The starting design was a 63-residue helical minibinder directed against a DUF5615 domain-containing protein from Hyphomicrobiales.

Target sequence: MKFFIDECISPTLSQHLNQKGLHDAVHPRDRGRLRDPDHVVFARAIEEDRIIVTENADDFRKLASAVDLHPGLIILPSVARAEAQRLMDLVIAHLLETGGERPQDLLVNSVLAITIDGAIGIDPLP

Starting binder sequence: MSEEELKEAFEEYEEEIRGLSLREQAFEMKKFLFRLLRLQGGPSIEQVMRIFKKFKKKKGIKF

Structure prediction before any mutation:
Amino acid sequence: MKFFIDECISPTLSQHLNQKGLHDAVHPRDRGRLRDPDHVVFARAIEEDRIIVTENADDFRKLASAVDLHPGLIILPSVARAEAQRLMDLVIAHLLETGGERPQDLLVNSVLAITIDGAIGIDPLP
Amino acid sequence: MSEEELKEAFEEYEEEIRGLSLREQAFEMKKFLFRLLRLQGGPSIEQVMRIFKKFKKKKGIKF
């Protein structure tokens, strides 16, 4: 799966996801793109077919509702970097278990949120 | 993927989903277009955005 890790999340999450070549995660620090406005970040993630992973629900939900098509948005709680990795592993396991052949289809134009307790909700927004 | 190939795939799928409600048709078309986008040699995001906009206009979808 292809991810864009928001600037406010530690780049250790992208490093974790990229282990063993299983996923393709990028972080703005690794690209020298820190402090880009959220609308620029979102447009670029769409262009690259990347699911955005962020702690900033309010700003990114607004951006997602303003476009016709996006690959998905994942909202993590604000937690320590080891916990962010654990929660993201739970998200990916859920998508693989539920989505069968096409786990990414579950997130098209949708927002996934996970709580600190690991409870996952997926909201298909128009 | 050429514009002609995308148009043919789109029209074929549009016919398959015609029996659904407009909200369901929009949802299924979004998923279909992302599946095409992800194929080797698939359309660009710009092509997908344009054809989805035409779909919405043709169906009178405003959501």

All structures and outcomes described here were computed, and none has been checked by experiment.

The binder met the target with its second and third helices. From helix 2, Phe34 lay against target Leu69, His70, Pro71 and Val108, flanked by Lys30 and Lys31, while Arg35 paired with target Asp105 and Arg38 with target Asp49 and Asp105. From helix 3, Ile45 rested on target Ile46 and Glu47, Met49 and Phe52 met target Leu69, and Lys56 formed a salt bridge with target Asp68. Each replacement was made in the running best binder, initially this design.

## Step 1: Phe27→Gln

Binder Phe27, in helix 2, only grazed target Pro124. For binding the target, its replacement by glutamine was predicted to be beneficial, and the variant became the running best. Gln27 formed a hydrogen bond to the backbone of target Val108, although binder Arg38 lost its salt bridge with target Asp105. The amide probably made better use of the site than a ring with little to rest on.

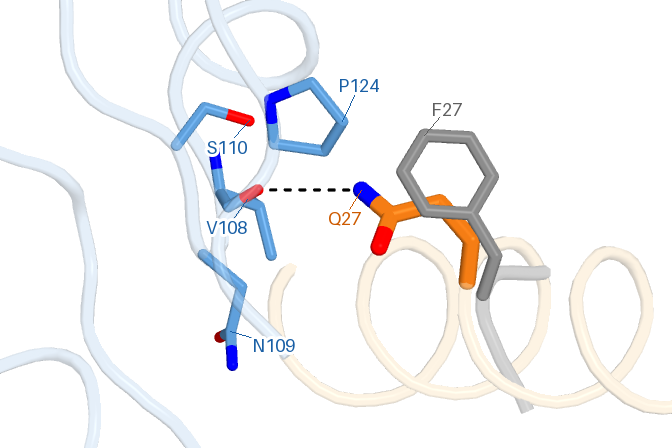
Phe27→Gln, with the old side chain in gray, the new one in orange, and target Val108, Asn109, Ser110 and Pro124 in blue. Dashes in these pictures mark polar contacts in a single prediction; the discussion ignores those that don't recur across predictions.

## Step 2: Lys30→Glu

Binder Lys30 lay against target Leu69 and Asn109 and donated a hydrogen bond to the backbone of target Pro126. With glutamate there, the binder was predicted to grip far worse, and lysine stayed. No reliable bound arrangement emerged. Glutamate cannot donate that bond, and its charge probably suited this acidic surface poorly.

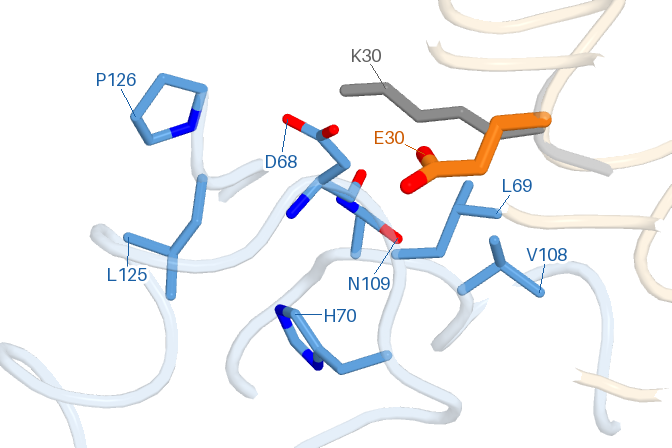
Lys30→Glu, overlaid on the earlier design's pose, with target Leu69, Asn109 and Pro126.

## Step 3: Phe63→Lys

The binder's terminal Phe63, which brushed target Pro126, was replaced by lysine. The modelled grip loosened, so the replacement was dropped. Lys63 lay against target Pro126 and formed a hydrogen bond to the backbone of target Ser65, and these added contacts did not explain the loss.

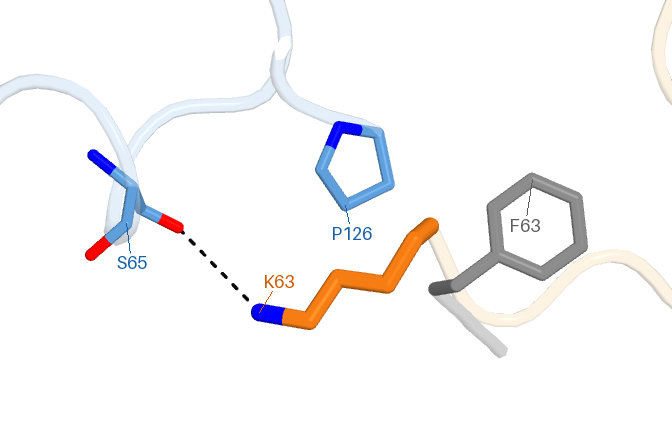
Phe63→Lys beside target Ser65 and Pro126.

## Step 4: Met49→Val

Valine replaced binder Met49, which rested on target Leu69. The predicted outcome was a loss of affinity, and methionine was retained. Val49 scarcely reached target Asp68 and Leu69, although binder Arg38 regained its bridge to target Asp105 and binder Lys53 met target Asp68. Valine was probably too short to make a useful contact from this position.

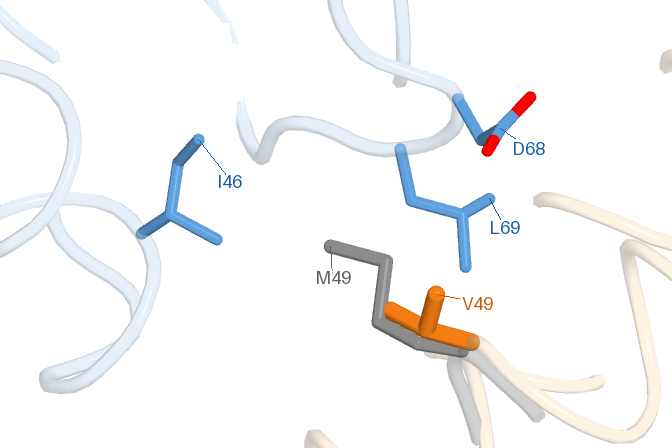
Met49→Val with target Ile46, Asp68 and Leu69.

## Step 5: Lys56→Arg

Binder Lys56 formed a salt bridge with target Asp68. With arginine, the modelled binder appeared to bind far less tightly, and the running best stood. Arg56 made the same bridge, so the contacts left the result unexplained.

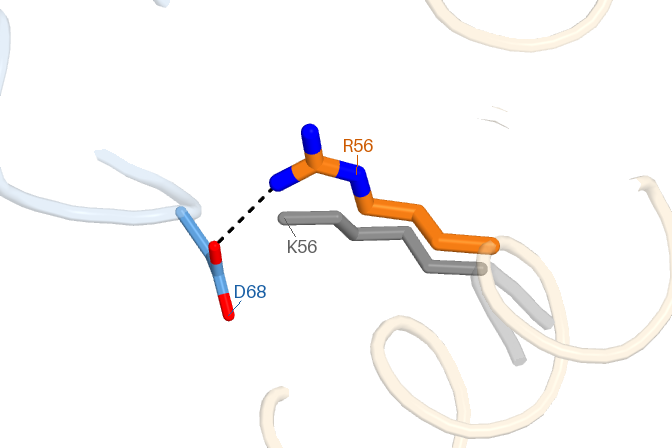
Lys56→Arg opposite target Asp68.

## Step 6: Arg35→Ala

Binder Arg35 paired with target Asp105 and lay against target Arg102 despite their like charges. Alanine was predicted to be strongly detrimental to binding and was not kept. The variant could not be placed on the target with confidence. Losing the long side chain's contacts probably outweighed any relief from charge repulsion.

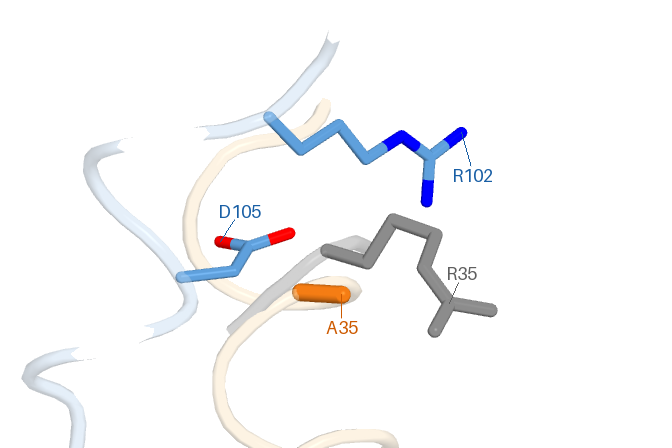
Arg35→Ala with target Arg102 and Asp105.

## Step 7: Ile45→Met

Binder Ile45 rested on Ile46 in a target helix. As far as binding went, methionine was predicted to be beneficial, and it joined Gln27 in the running best. Met45 kept the contact with target Ile46, and binder Phe34 now also touched target Asp49. The flexible, unbranched side chain may have let the neighbouring surfaces settle together.

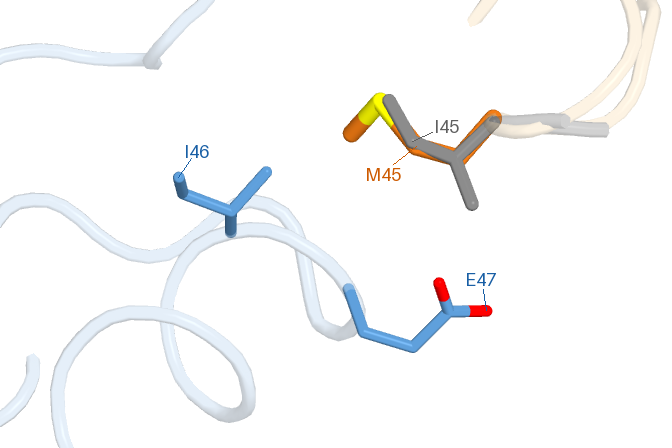
Ile45→Met beside target Ile46 and Glu47.

## Step 8: Lys56→Arg

This replacement was repeated in the design carrying Met45, where binder Lys56 still paired with target Asp68. The binder was predicted to grip worse, and lysine stayed. The salt bridge again survived, suggesting that charge alone did not account for the preference.

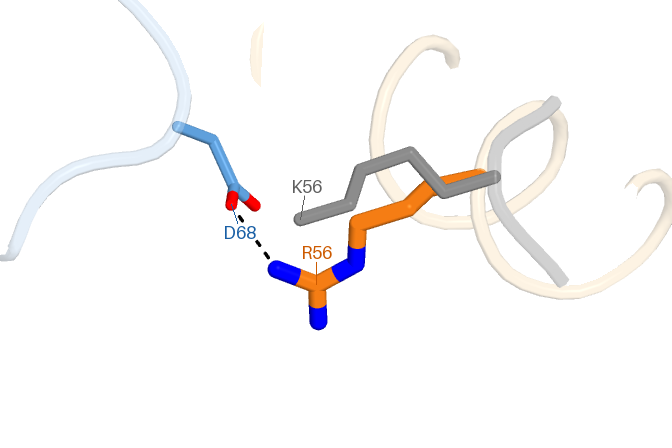
Lys56→Arg next to target Asp68.

## Step 9: Arg35→Gln

In the running best, binder Arg35 lay against target Arg102 but no longer bridged to target Asp105. Replacing it with glutamine loosened the predicted grip, so arginine was retained. Gln35 touched target Arg102 and formed a hydrogen bond to Asp105. Binder Lys31 lost contact with that aspartate, while binder Arg38 gained a bridge to it and lost a hydrogen bond to target Gln104. This rearrangement or the missing positive charge may have been responsible.

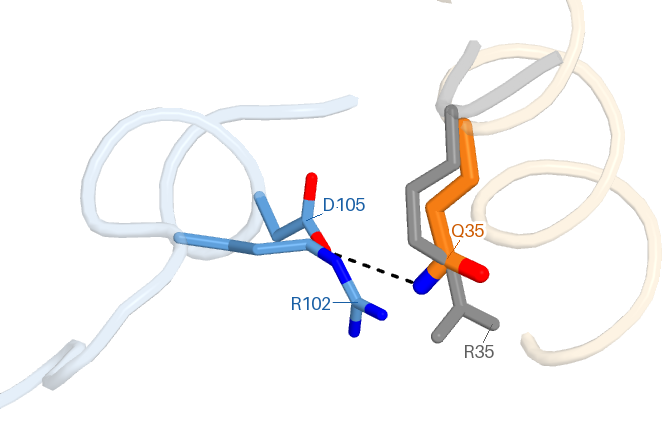
Arg35→Gln with target Arg102 and Asp105.

## Step 10: Arg38→Met

Methionine replaced binder Arg38, which lay against target Asp49 and Gln104, forming a salt bridge with the first and a hydrogen bond with the second. The prediction was a large loss of affinity, and the variant was discarded. Its position on the target was uncertain. Methionine offers length but no charge or hydrogen bond donor, which this polar patch probably needed.

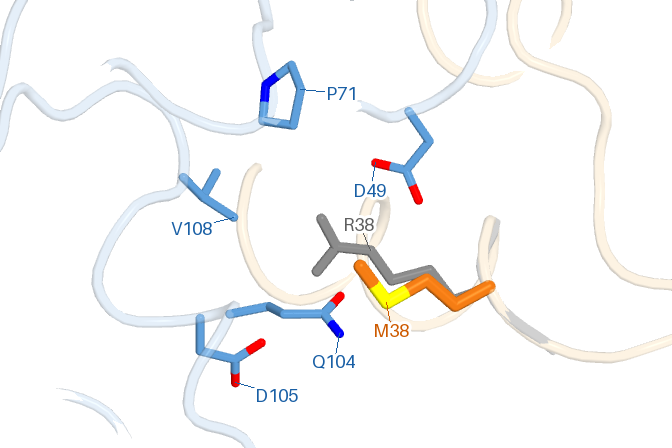
Arg38→Met, overlaid on the earlier design's pose, with target Asp49, Gln104 and Asp105.

## Step 11: Phe34→Trp

Binder Phe34 sat among the target loop residues Asp49, Leu69, His70, Pro71 and Val108. With tryptophan, the modelled binder appeared to bind much less tightly, and phenylalanine stayed. Trp34 kept those neighbours and added a hydrogen bond to target Asp49. However, binder Leu37 lost contact with that aspartate, and binder Arg38 exchanged its hydrogen bond to target Gln104 for a bridge to target Asp105. The larger ring may have disturbed the surrounding fit.

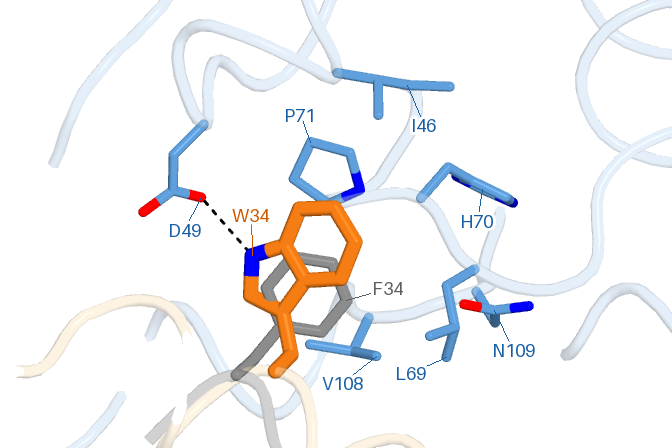
Phe34→Trp among target Asp49, Leu69, His70, Pro71 and Val108.

## Step 12: Arg35→Val

Valine replaced binder Arg35, which lay alongside target Arg102. For binding, the replacement was predicted to be highly detrimental, and it was dropped. Val35 only skimmed target Asp105, binder Lys31 lost target Asp105 and Val108, and binder Phe34 lost target Asp49. Valine's short reach and low helix propensity could both have contributed.

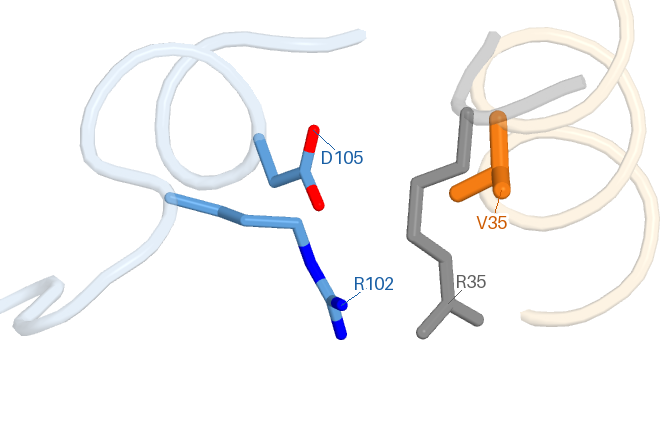
Arg35→Val with target Arg102 and Asp105.

## Step 13: Met49→Lys

Binder Met49 still rested on target Leu69. In terms of binding, lysine was predicted to be beneficial, and it was carried forward with Gln27 and Met45. Lys49 gave up the leucine contact for a salt bridge with target Glu47, and binder Lys56 now packed against target Asp68. Unlike valine, lysine apparently had the reach and charge to find a useful alternative partner.

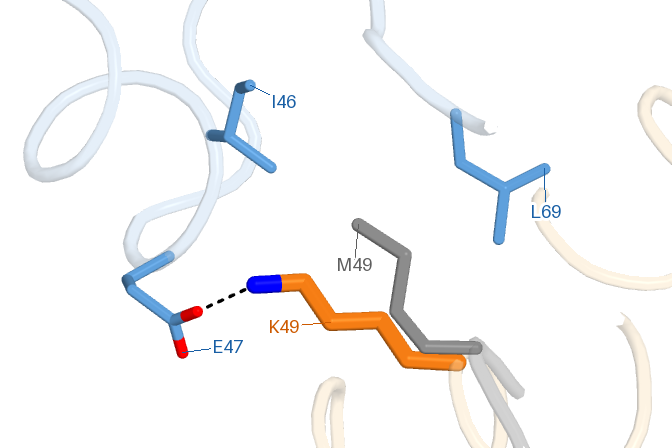
Met49→Lys with target Ile46, Glu47 and Leu69.

## Step 14: Arg35→Lys

Binder Arg35 touched target Arg102 and was once more paired with target Asp105. With lysine, the binder was expected to grip worse, and the running best was unchanged. Lys35 still touched target Arg102 but made no salt bridge. Positive charge seemed insufficient without arginine's longer reach and broad guanidinium group.

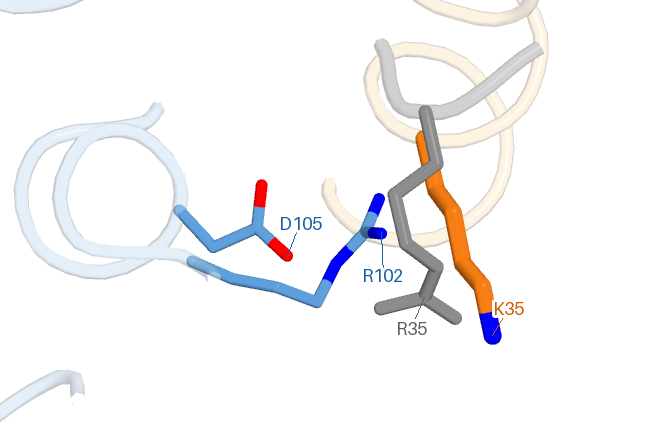
Arg35→Lys with target Arg102 and Asp105.

## Step 15: Phe34→Leu

Leucine replaced binder Phe34 amid target Asp49, Leu69, His70, Pro71 and Val108. The computed grip loosened greatly, and the variant was rejected. No dependable model of the complex resulted. Although hydrophobic, leucine probably lacked the broad, flat surface needed to span these loops.

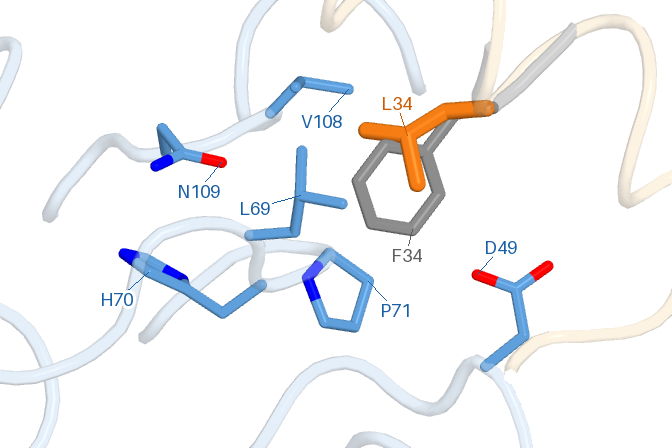
Phe34→Leu, overlaid on the earlier design's pose, with target Leu69, His70, Pro71 and Val108.

## Step 16: Lys30→Arg

Arginine replaced binder Lys30, which lay against target Leu69 and Asn109. The predicted outcome was a gain of affinity, and the variant became the running best. Arg30 preserved both contacts and added a hydrogen bond to the backbone of target Asp68. It likely helped by extending a donor farther while keeping the positive charge that glutamate had reversed.

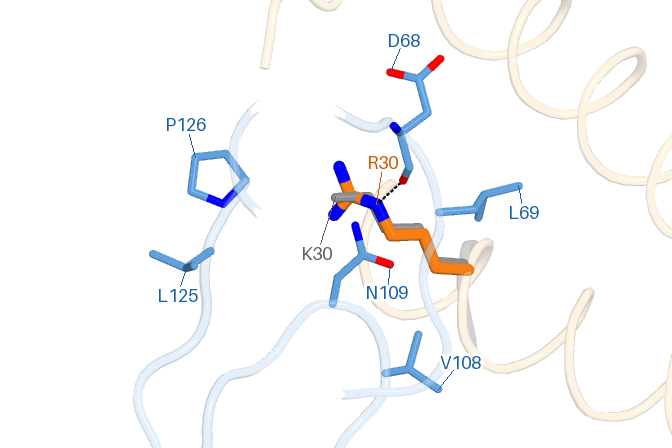
Lys30→Arg with target Asp68, Leu69 and Asn109.

## Step 17: Phe34→Thr

Binder Phe34 remained in contact with target Asp49, Leu69, His70, Pro71 and Val108. With threonine, the binder was predicted to bind far less tightly, and phenylalanine was kept. How the variant would sit could not be established. A small, polar side chain presumably left much of this largely nonpolar patch uncovered.

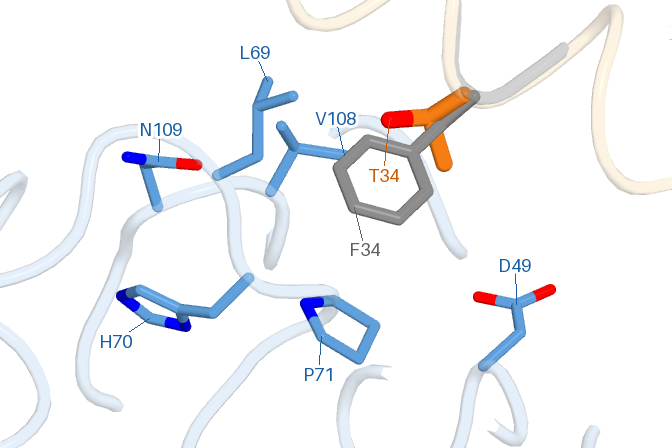
Phe34→Thr, overlaid on the earlier design's pose, with target Leu69, His70, Pro71 and Val108.

## The resulting design

The best design overall carried Phe27→Gln, Lys30→Arg, Ile45→Met and Met49→Lys. It was predicted to bind far better than the starting design, and its interface was modelled with confidence.

Final binder sequence: MSEEELKEAFEEYEEEIRGLSLREQAQEMRKFLFRLLRLQGGPSMEQVKRIFKKFKKKKGIKF

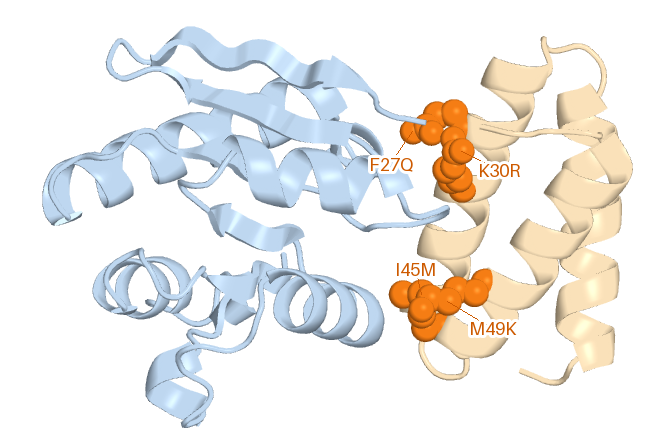
The whole final complex, with the target in pale blue, the binder in pale orange and the side chains that differ from the start as orange spheres.

The predictions favored an aromatic anchor surrounded by long, mostly basic side chains. On binder helix 2, this meant phenylalanine at position 34 against the target loops bearing Leu69, Pro71 and Val108, with arginines at 35 and 38 facing target Asp105 and Asp49. Binder Gln27 and Arg30 added hydrogen bonds to the target backbone. On helix 3, the favored residues were methionine at 45 against target Ile46 and lysines at 49 and 56 for target Glu47 and Asp68. Binder Lys31, Leu37 and Phe52 also lined the interface but were never varied.

The predictions disfavored a larger or smaller side chain at binder position 34, an acid at 30, methionine at 38, valine at 49, lysine at 63 and every shorter residue tried at 35. Lysine and arginine were not interchangeable: arginine was preferred at 30 and 35, and lysine at 56.